User: The target is a DUF2188 domain-containing protein from Deinococcus.

Target sequence: MDGRHPGHAGQGAAAGMFTITDHRSGRTHTAPDLASARAAIQGAQEATVCDEDGVIRATTRNGIYTPCNEHGFPEKASHAA

Starting nanobody, numbered sequentially along its chain: QVQLQESGGGLVQAGGSLRLSCAASGRTFSIRAVGWFRKAPGKEREFVAAIRLSSGKTYYADSVKGRFAFSRDNAKNTVYLQMNSLKPEDTAVYYCVALEAVPSPYGTREYTFYWGQGTQVTVSS

Structure prediction before any mutation:
Amino acid sequence: MDGRHPGHAGQGAAAGMFTITDHRSGRTHTAPDLASARAAIQGAQEATVCDEDGVIRATTRNGIYTPCNEHGFPEKASHAA
Amino acid sequence: QVQLQESGGGLVQAGGSLRLSCAASGRTFSIRAVGWFRKAPGKEREFVAAIRLSSGKTYYADSVKGRFAFSRDNAKNTVYLQMNSLKPEDTAVYYCVALEAVPSPYGTREYTFYWGQGTQVTVSS
Repeated sequence: MDGRHPGHAGQGAAAGMFTITDHRSGRTHTAPDLASARAAIQGAQEATVCDEDGVIRATTRNGIYTPCNEHGFPEKASHAA
Repeated sequence: QVQLQESGGGLVQAGGSLRLSCAASGRTFSIRAVGWFRKAPGKEREFVAAIRLSSGKTYYADSVKGRFAFSRDNAKNTVYLQMNSLKPEDTAVYYCVALEAVPSPYGTREYTFYWGQGTQVTVSS
């Protein structure tokens, strides 16, 4: 039986493994690149993307998506206007 | 549940030093990291520095590396940013931000950012 390998998306890229955690269910899974991991949480109410070093690269809280820089802080500072 | 208060900003001559403070109150034991951002007139907000509290590991923007350094006083729930060799281009409102890890009902760790109100740093020529 020839099974396909859907995980080949990360082949040859500067890919790491990103952990996606859904805090509404407690479920975790992985993605091979940052863009895929970030996309996976943009519809979530409570979720986190971490890289292999445990650095937070995105969060969703109350449905609000926040991408995070390589140091685990928001890519832009948000303030109530 | 976490409130942040920046202090230590002010007016200083080029080449001088200032120490910024970020004092946390509320449920501070769950704070995992503290960072600093700055906003200068006519520029986008930019990352300045961060510290991971459990490991003490620090990160600095290239523009401040070697001039800025973290320290902390755990008894006061305060993180300090020592700013040396200040330049006019360091003039900005500096904001601290804290990363809190909060337990979810499902046994995972949710992450929340808390922002301070900002402190003005002005470096004269």

Advisor: All structures and binding outcomes here are computed predictions, not measurements.

User: Is Tyr106Asp + Glu110Leu + Thr112Phe in the nanobody bad news for binding?

Advisor: Yes, predicted binding is far worse, so the starting design stays as the parent sequence. In its CDR3 loop, Tyr106 lies against target Arg24, Ser25 and Gly26, while Glu110 forms a salt bridge and Thr112 a hydrogen bond with target Arg61. The swaps remove those polar partners of Arg61, which may matter, but the variant has no reliable modeled pose.

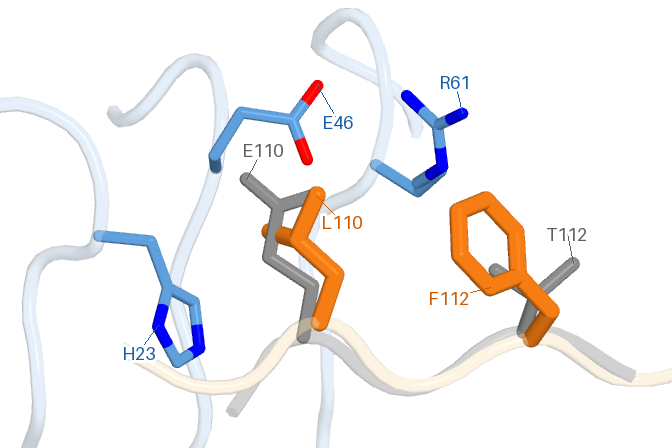
Glu110Leu and Thr112Phe near target His23, Glu46 and Arg61, with old side chains gray, new ones orange and target residues blue. Throughout, dashed lines are the polar contacts of just the one model drawn; the description keeps to bonds found in a majority of the models.

User: Is Gly35Phe + Tyr106Asn + Phe113Ile a stronger binder than the parent sequence?

Advisor: No, it is predicted to be much weaker. Binder Phe113 normally nestles against target Cys68, Gly72, Phe73 and Pro74, and Gly35 just grazes Phe73. Removing one ring and adding another could disrupt that fit, though the variant cannot be placed with confidence.

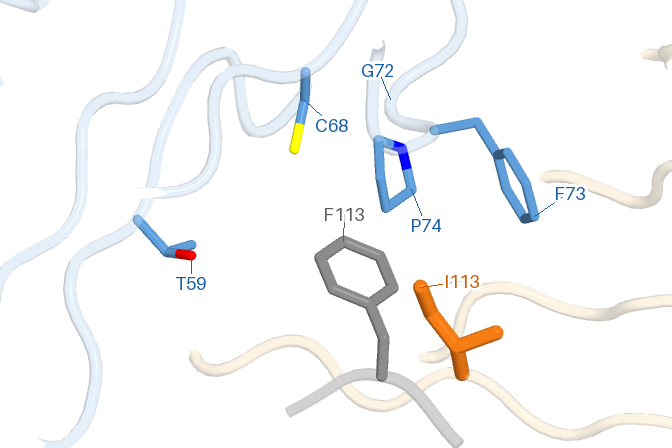
Phe113Ile beside target Cys68, Gly72, Phe73 and Pro74.

User: Does Tyr106Leu + Phe113Tyr weaken or strengthen binding?

Advisor: It weakens predicted binding. Both new side chains keep the old packing partners, and Tyr113 adds a hydrogen bond to the backbone of target Gly72. Elsewhere, binder Tyr111 gains a backbone hydrogen bond with target Arg61, but Glu110 loses its salt bridge there. Added hydrogen bonds need not mean a better interface.

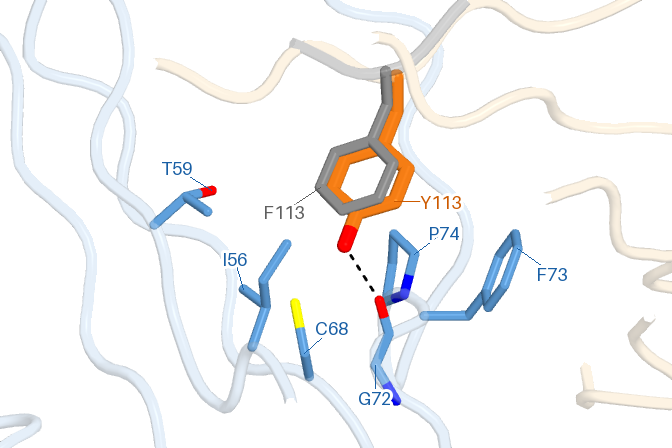
Phe113Tyr beside target Cys68, Gly72, Phe73 and Pro74.

User: Is Ala33Asn + Thr108Asn bad news?

Advisor: Yes, a large loss of binding is expected. In the parent sequence, Ala33 touches target Phe73, and Thr108 rests on target Thr21 and Gly26 while hydrogen bonding to His23. Asparagine may fit poorly at either site, but there is no trustworthy pose to check.

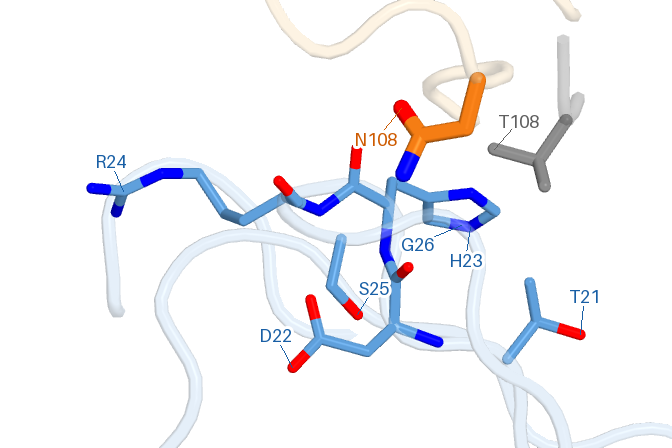
Thr108Asn, overlaid on the parent sequence's pose, near target Thr21, His23 and Gly26.

User: Does the Tyr111Glu variant bind more strongly than the parent sequence?

Advisor: No, it is predicted to bind more weakly. Binder Tyr111 covers target Thr48 and Ile56. The new arrangement is uncertain, but this lone swap suggests that a charged carboxylate is a poor substitute for a ring on that largely nonpolar patch.

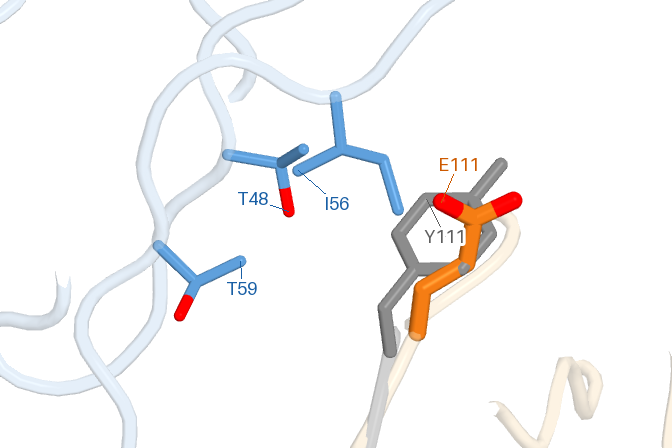
Tyr111Glu near target Thr48, Ile56 and Thr59.

User: Does Ala33Asn + Thr112Phe weaken or strengthen binding?

Advisor: It weakens binding sharply in the prediction. The swaps put a larger, polar group where the binder meets target Phe73 and remove the hydroxyl that bonds to target Arg61. Either could be costly, and no dependable pose emerges.

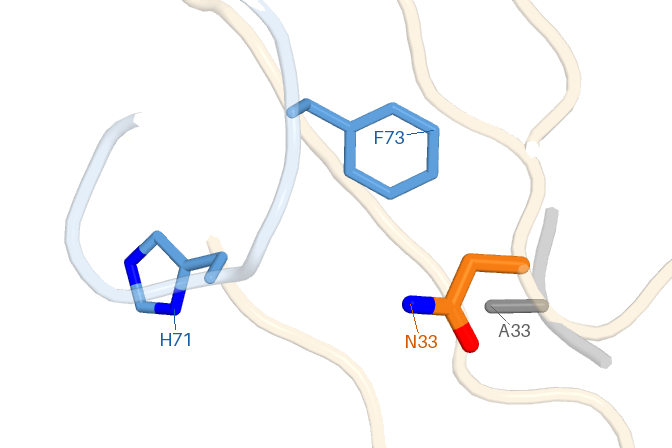
Ala33Asn near target His71 and Phe73.

User: Is Arg109Glu bad news for binding?

Advisor: No, it is good news: predicted binding improves, and this becomes the parent sequence. Both arginine and glutamate make a backbone hydrogen bond with target His23, so the contacts do not explain the gain. A negative charge may simply be more welcome in the region of target Arg24 and Arg61.

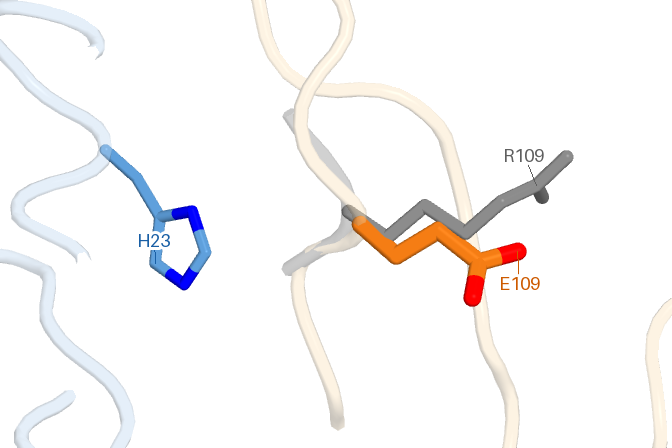
Arg109Glu beside target His23.

User: Is Tyr106Asp + Glu110Leu stronger than this new parent sequence?

Advisor: No, it is computed to be far weaker. Asp106 hydrogen bonds to the backbone of target Gly26, but its packing shrinks to Ser25, whereas tyrosine spans Arg24 through Gly26. Leu110 removes a negative charge near target Glu46 and lies against His23, Glu46 and Arg61. That looks tolerable, making aspartate the likelier problem, though neither swap is isolated.

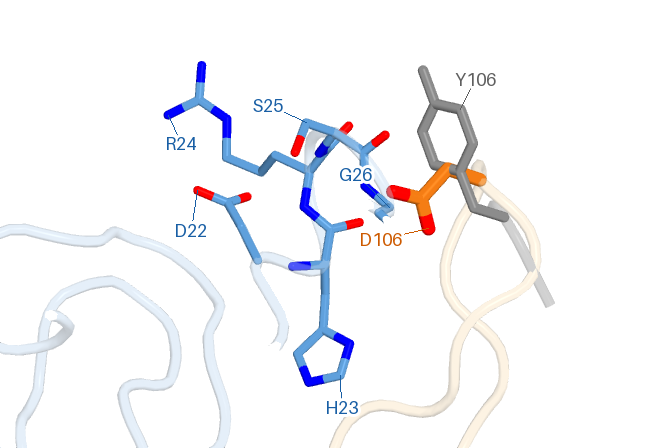
Tyr106Asp along target Asp22 through Gly26.

User: Does Thr108Asn + Glu109Pro + Phe113Tyr strengthen or weaken binding?

Advisor: It greatly weakens predicted binding. In the parent sequence, Thr108 and the backbone at 109 hydrogen bond with target His23. Proline restricts the backbone and lacks an amide hydrogen, so it could distort this stretch, but the variant's placement is too uncertain to tell.

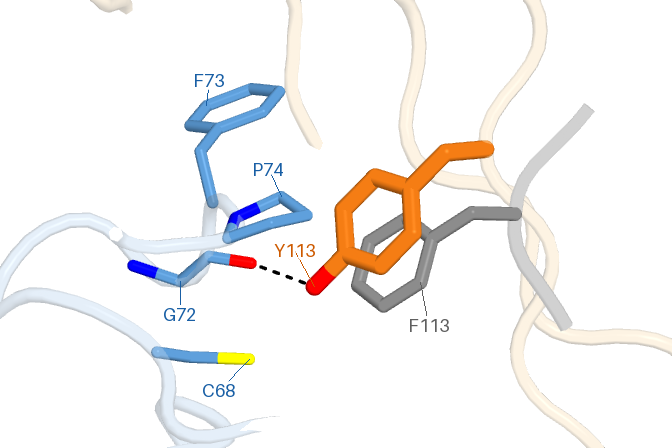
Phe113Tyr with target Cys68, Gly72, Phe73 and Pro74.

User: Is Tyr59Ser + Val97Leu + Tyr111His bad news?

Advisor: Yes, modeled binding is far worse. Yet Ser59 still touches target His71 and adds a hydrogen bond, Leu97 reaches target Pro74 as well as Phe73, and His111 stays on target Thr48 and Ile56 while hydrogen bonding to Thr48. These contacts do not account for the loss.

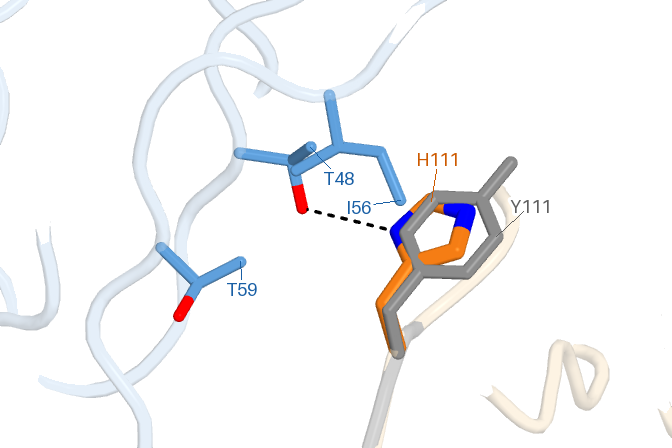
Tyr111His near target Thr48, Ile56 and Thr59.

User: Is Ala33Gly + Tyr106Thr a stronger binder than the parent sequence?

Advisor: Yes, it is predicted to be stronger, and both swaps carry forward. Thr106 keeps the packing on target Arg24 through Gly26 and adds a hydrogen bond to the His23 backbone. Binder Ser104 also meets His23, while Glu109 loses its backbone bond there. Gly33 hardly reaches target Phe73, but binder Leu99 now contacts that ring. The smaller residues may let the loops settle better, though neither can take sole credit.

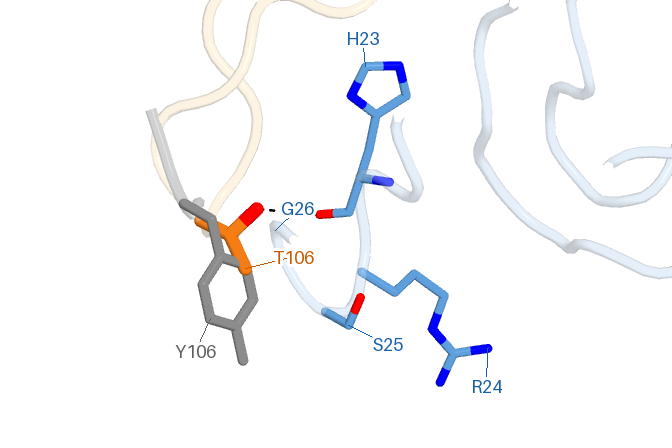
Tyr106Thr along target His23 through Gly26.

User: Does Phe29Ser + Thr108Ser + Thr112Asp weaken or strengthen binding?

Advisor: It is expected to weaken binding. Ser108 keeps the hydrogen bond to target His23 but loses threonine's packing on Thr21 and Gly26, suggesting that the methyl group is useful. Asp112 trades a hydrogen bond for a salt bridge with target Arg61. Binder position 29 has no lasting target contact either way, although it could affect loop shape.

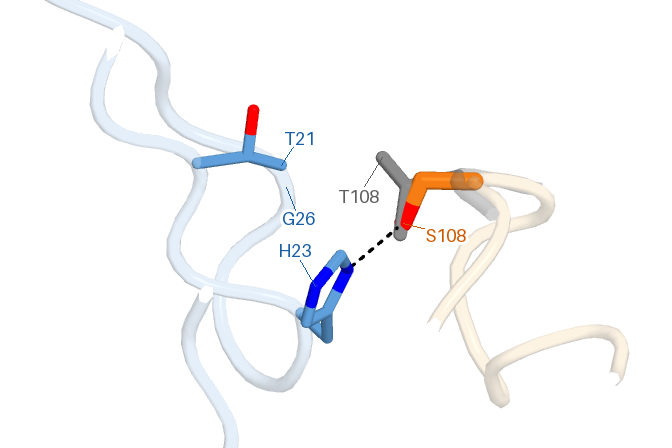
Thr108Ser near target Thr21, His23 and Gly26.

User: Is Gly35Val + Thr106Leu + Glu109Asn bad news?

Advisor: Yes, predicted binding falls steeply. Leucine cannot make threonine's side-chain hydrogen bond to the target His23 backbone, asparagine removes the charge at 109, and valine adds bulk near target Phe73. Without a credible pose, all remain possible causes.

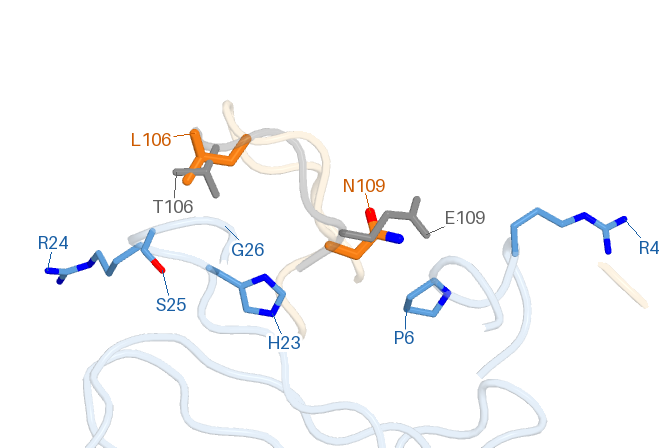
Thr106Leu and Glu109Asn with target Arg4, Pro6 and His23 through Gly26.

User: Is the Val97Met variant stronger than the parent sequence?

Advisor: No, it is predicted to be far weaker. Methionine keeps valine's contact with target Phe73 and extends to Pro74, but binder Phe37, Leu99 and Phe113 all lose their packing on Phe73. Binder Tyr59 picks up that ring, and Phe113 gains target Thr59 and Thr66. The longer side chain seems to disturb the pocket that holds Phe73.

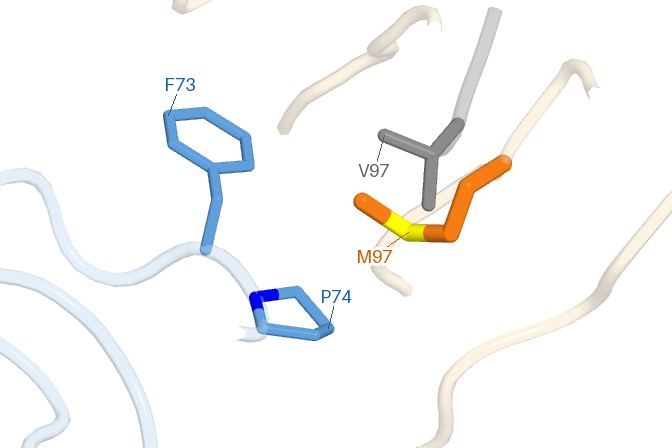
Val97Met beside target Phe73 and Pro74.

User: Does Val102Thr + Glu110Leu + Thr112Asp weaken or strengthen binding?

Advisor: It strengthens predicted binding and becomes the parent sequence. The salt bridge with target Arg61 passes from Glu110 to Asp112, replacing threonine's hydrogen bond. Leu110 still lies against target His23 and Arg61, without putting a like charge near Glu46. Binder Phe113 gains target Gly72, Ser104 loses His23, and position 102 makes no steady contact before or after.

Keeping the bridge while relieving repulsion is a plausible explanation. Glu110Leu and Thr112Asp each appear in earlier losing variants, so they may need each other, or their companion swaps may have caused those losses.

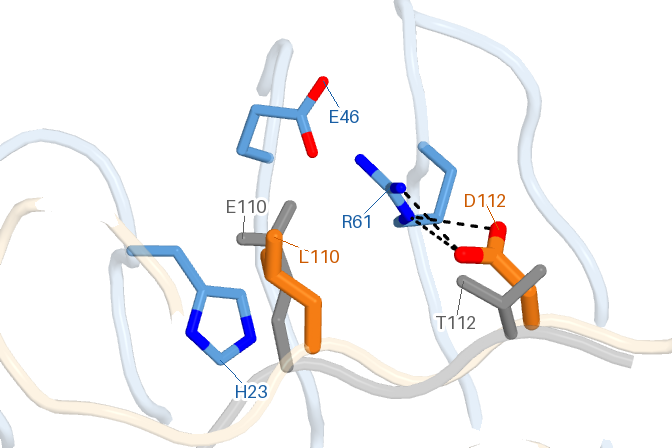
Glu110Leu and Thr112Asp near target His23, Glu46 and Arg61.

User: Is Thr106Tyr + Glu109Pro + Leu110Glu bad news for binding?

Advisor: Yes, computed binding is much worse. Tyr106 packs against target His23 but lacks threonine's bond to its backbone. Binder Thr108 also trades its His23 hydrogen bond for simple packing and loses target Gly26. Glu110 regains the salt bridge with target Arg61, along with the unfavorable approach to Glu46. Pro109, like glutamate, only brushes the target, so any effect may come through loop shape.

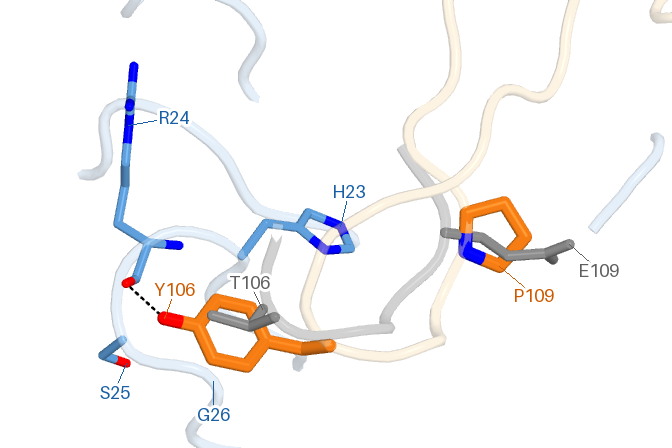
Thr106Tyr and Glu109Pro along target His23 through Gly26.

User: Does Leu99Ile + Asp112Tyr bind more strongly than the parent sequence?

Advisor: No, the prediction is weaker binding. Ile99 keeps target Phe73 but loses Ile56. Tyr112 touches and hydrogen bonds to target Arg61, giving up the salt bridge. Binder Leu110 also loses Arg61, and Phe113 loses target Gly72 and Phe73. New contacts from Thr106 to target Arg24 and from Phe113 to target Thr59 apparently do not compensate.

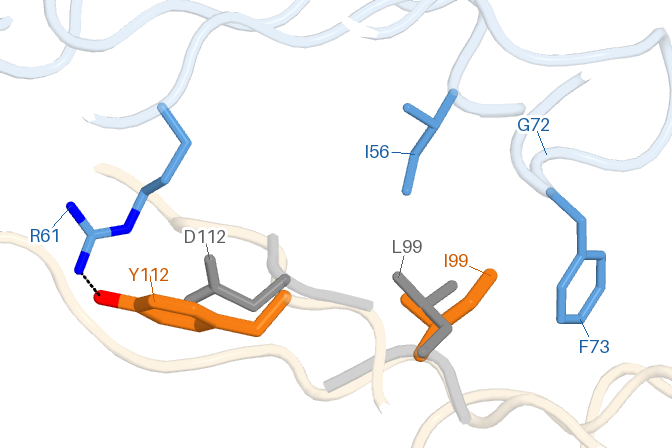
Leu99Ile and Asp112Tyr with target Ile56, Arg61, Gly72 and Phe73.

User: Does Val34Ile + Gly35Tyr weaken or strengthen binding?

Advisor: It weakens modeled binding greatly. Tyr35 presses on target Phe73, which glycine only skims, while Ile34 loses valine's faint touch there. Binder Leu99 comes off Phe73, and Trp115 comes off target Pro74. The added ring may displace existing packing, consistent with the losses in the variants carrying phenylalanine or valine at 35.

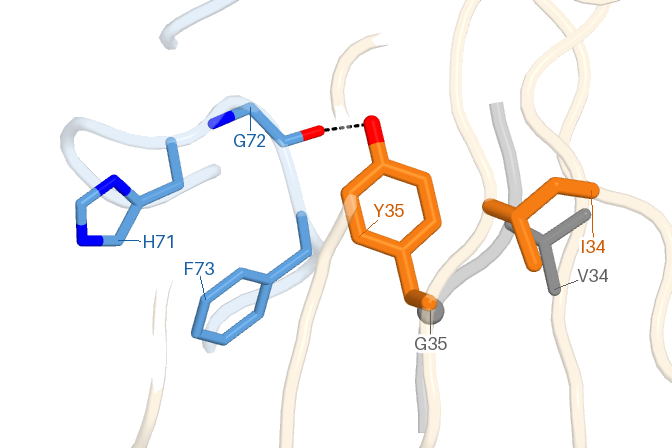
Gly35Tyr and Val34Ile near target His71, Gly72 and Phe73.

User: Which design is best overall, and what does this target want from a binder?

Advisor: The best carries Ala33Gly + Val102Thr + Tyr106Thr + Arg109Glu + Glu110Leu + Thr112Asp. It is predicted to bind far better than the start, with a confidently modeled interface.

Its sequence: QVQLQESGGGLVQAGGSLRLSCAASGRTFSIRGVGWFRKAPGKEREFVAAIRLSSGKTYYADSVKGRFAFSRDNAKNTVYLQMNSLKPEDTAVYYCVALEATPSPTGTELYDFYWGQGTQVTVSS

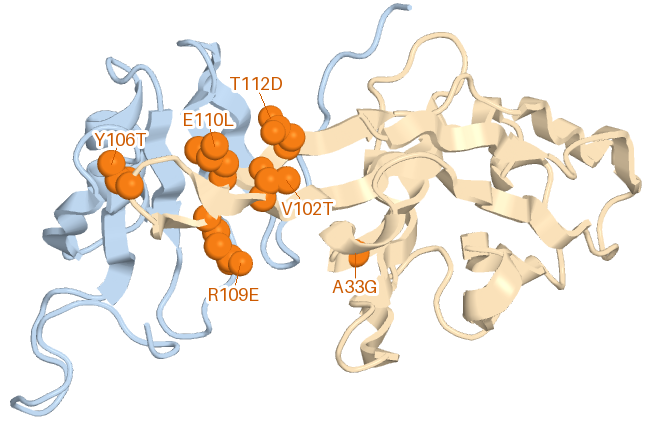
The final complex, with the target pale blue, the binder pale orange and side chains that differ from the start as orange spheres.

The predictions favor a hydrophobic pocket for target Phe73, lined by binder Phe37, Ala50, Val97, Leu99 and Phe113, with glycines at 33 and 35 leaving room. Around it, binder Phe47, Arg52 and Tyr59 meet target His71, while framework Arg45 and Trp115 together hold target Pro74, Ala77 and His79.

Along CDR3, they favor threonines at 106 and 108, which combine compact packing with hydrogen bonds to target His23, and glutamate over arginine at 109. They also favor nonpolar Leu110 together with Asp112 against target Arg61, and aromatic Tyr111 over target Thr48 and Ile56.

The clearest things to avoid, each shown by a lone swap, are methionine at 97 and glutamate at 111. Combined swaps also argue, less directly, against bulk at 35, asparagine at 33 or 108, and proline at 109. Overall, the predictions favor preserving the fit around target Phe73 and His23 over adding contacts that disturb it.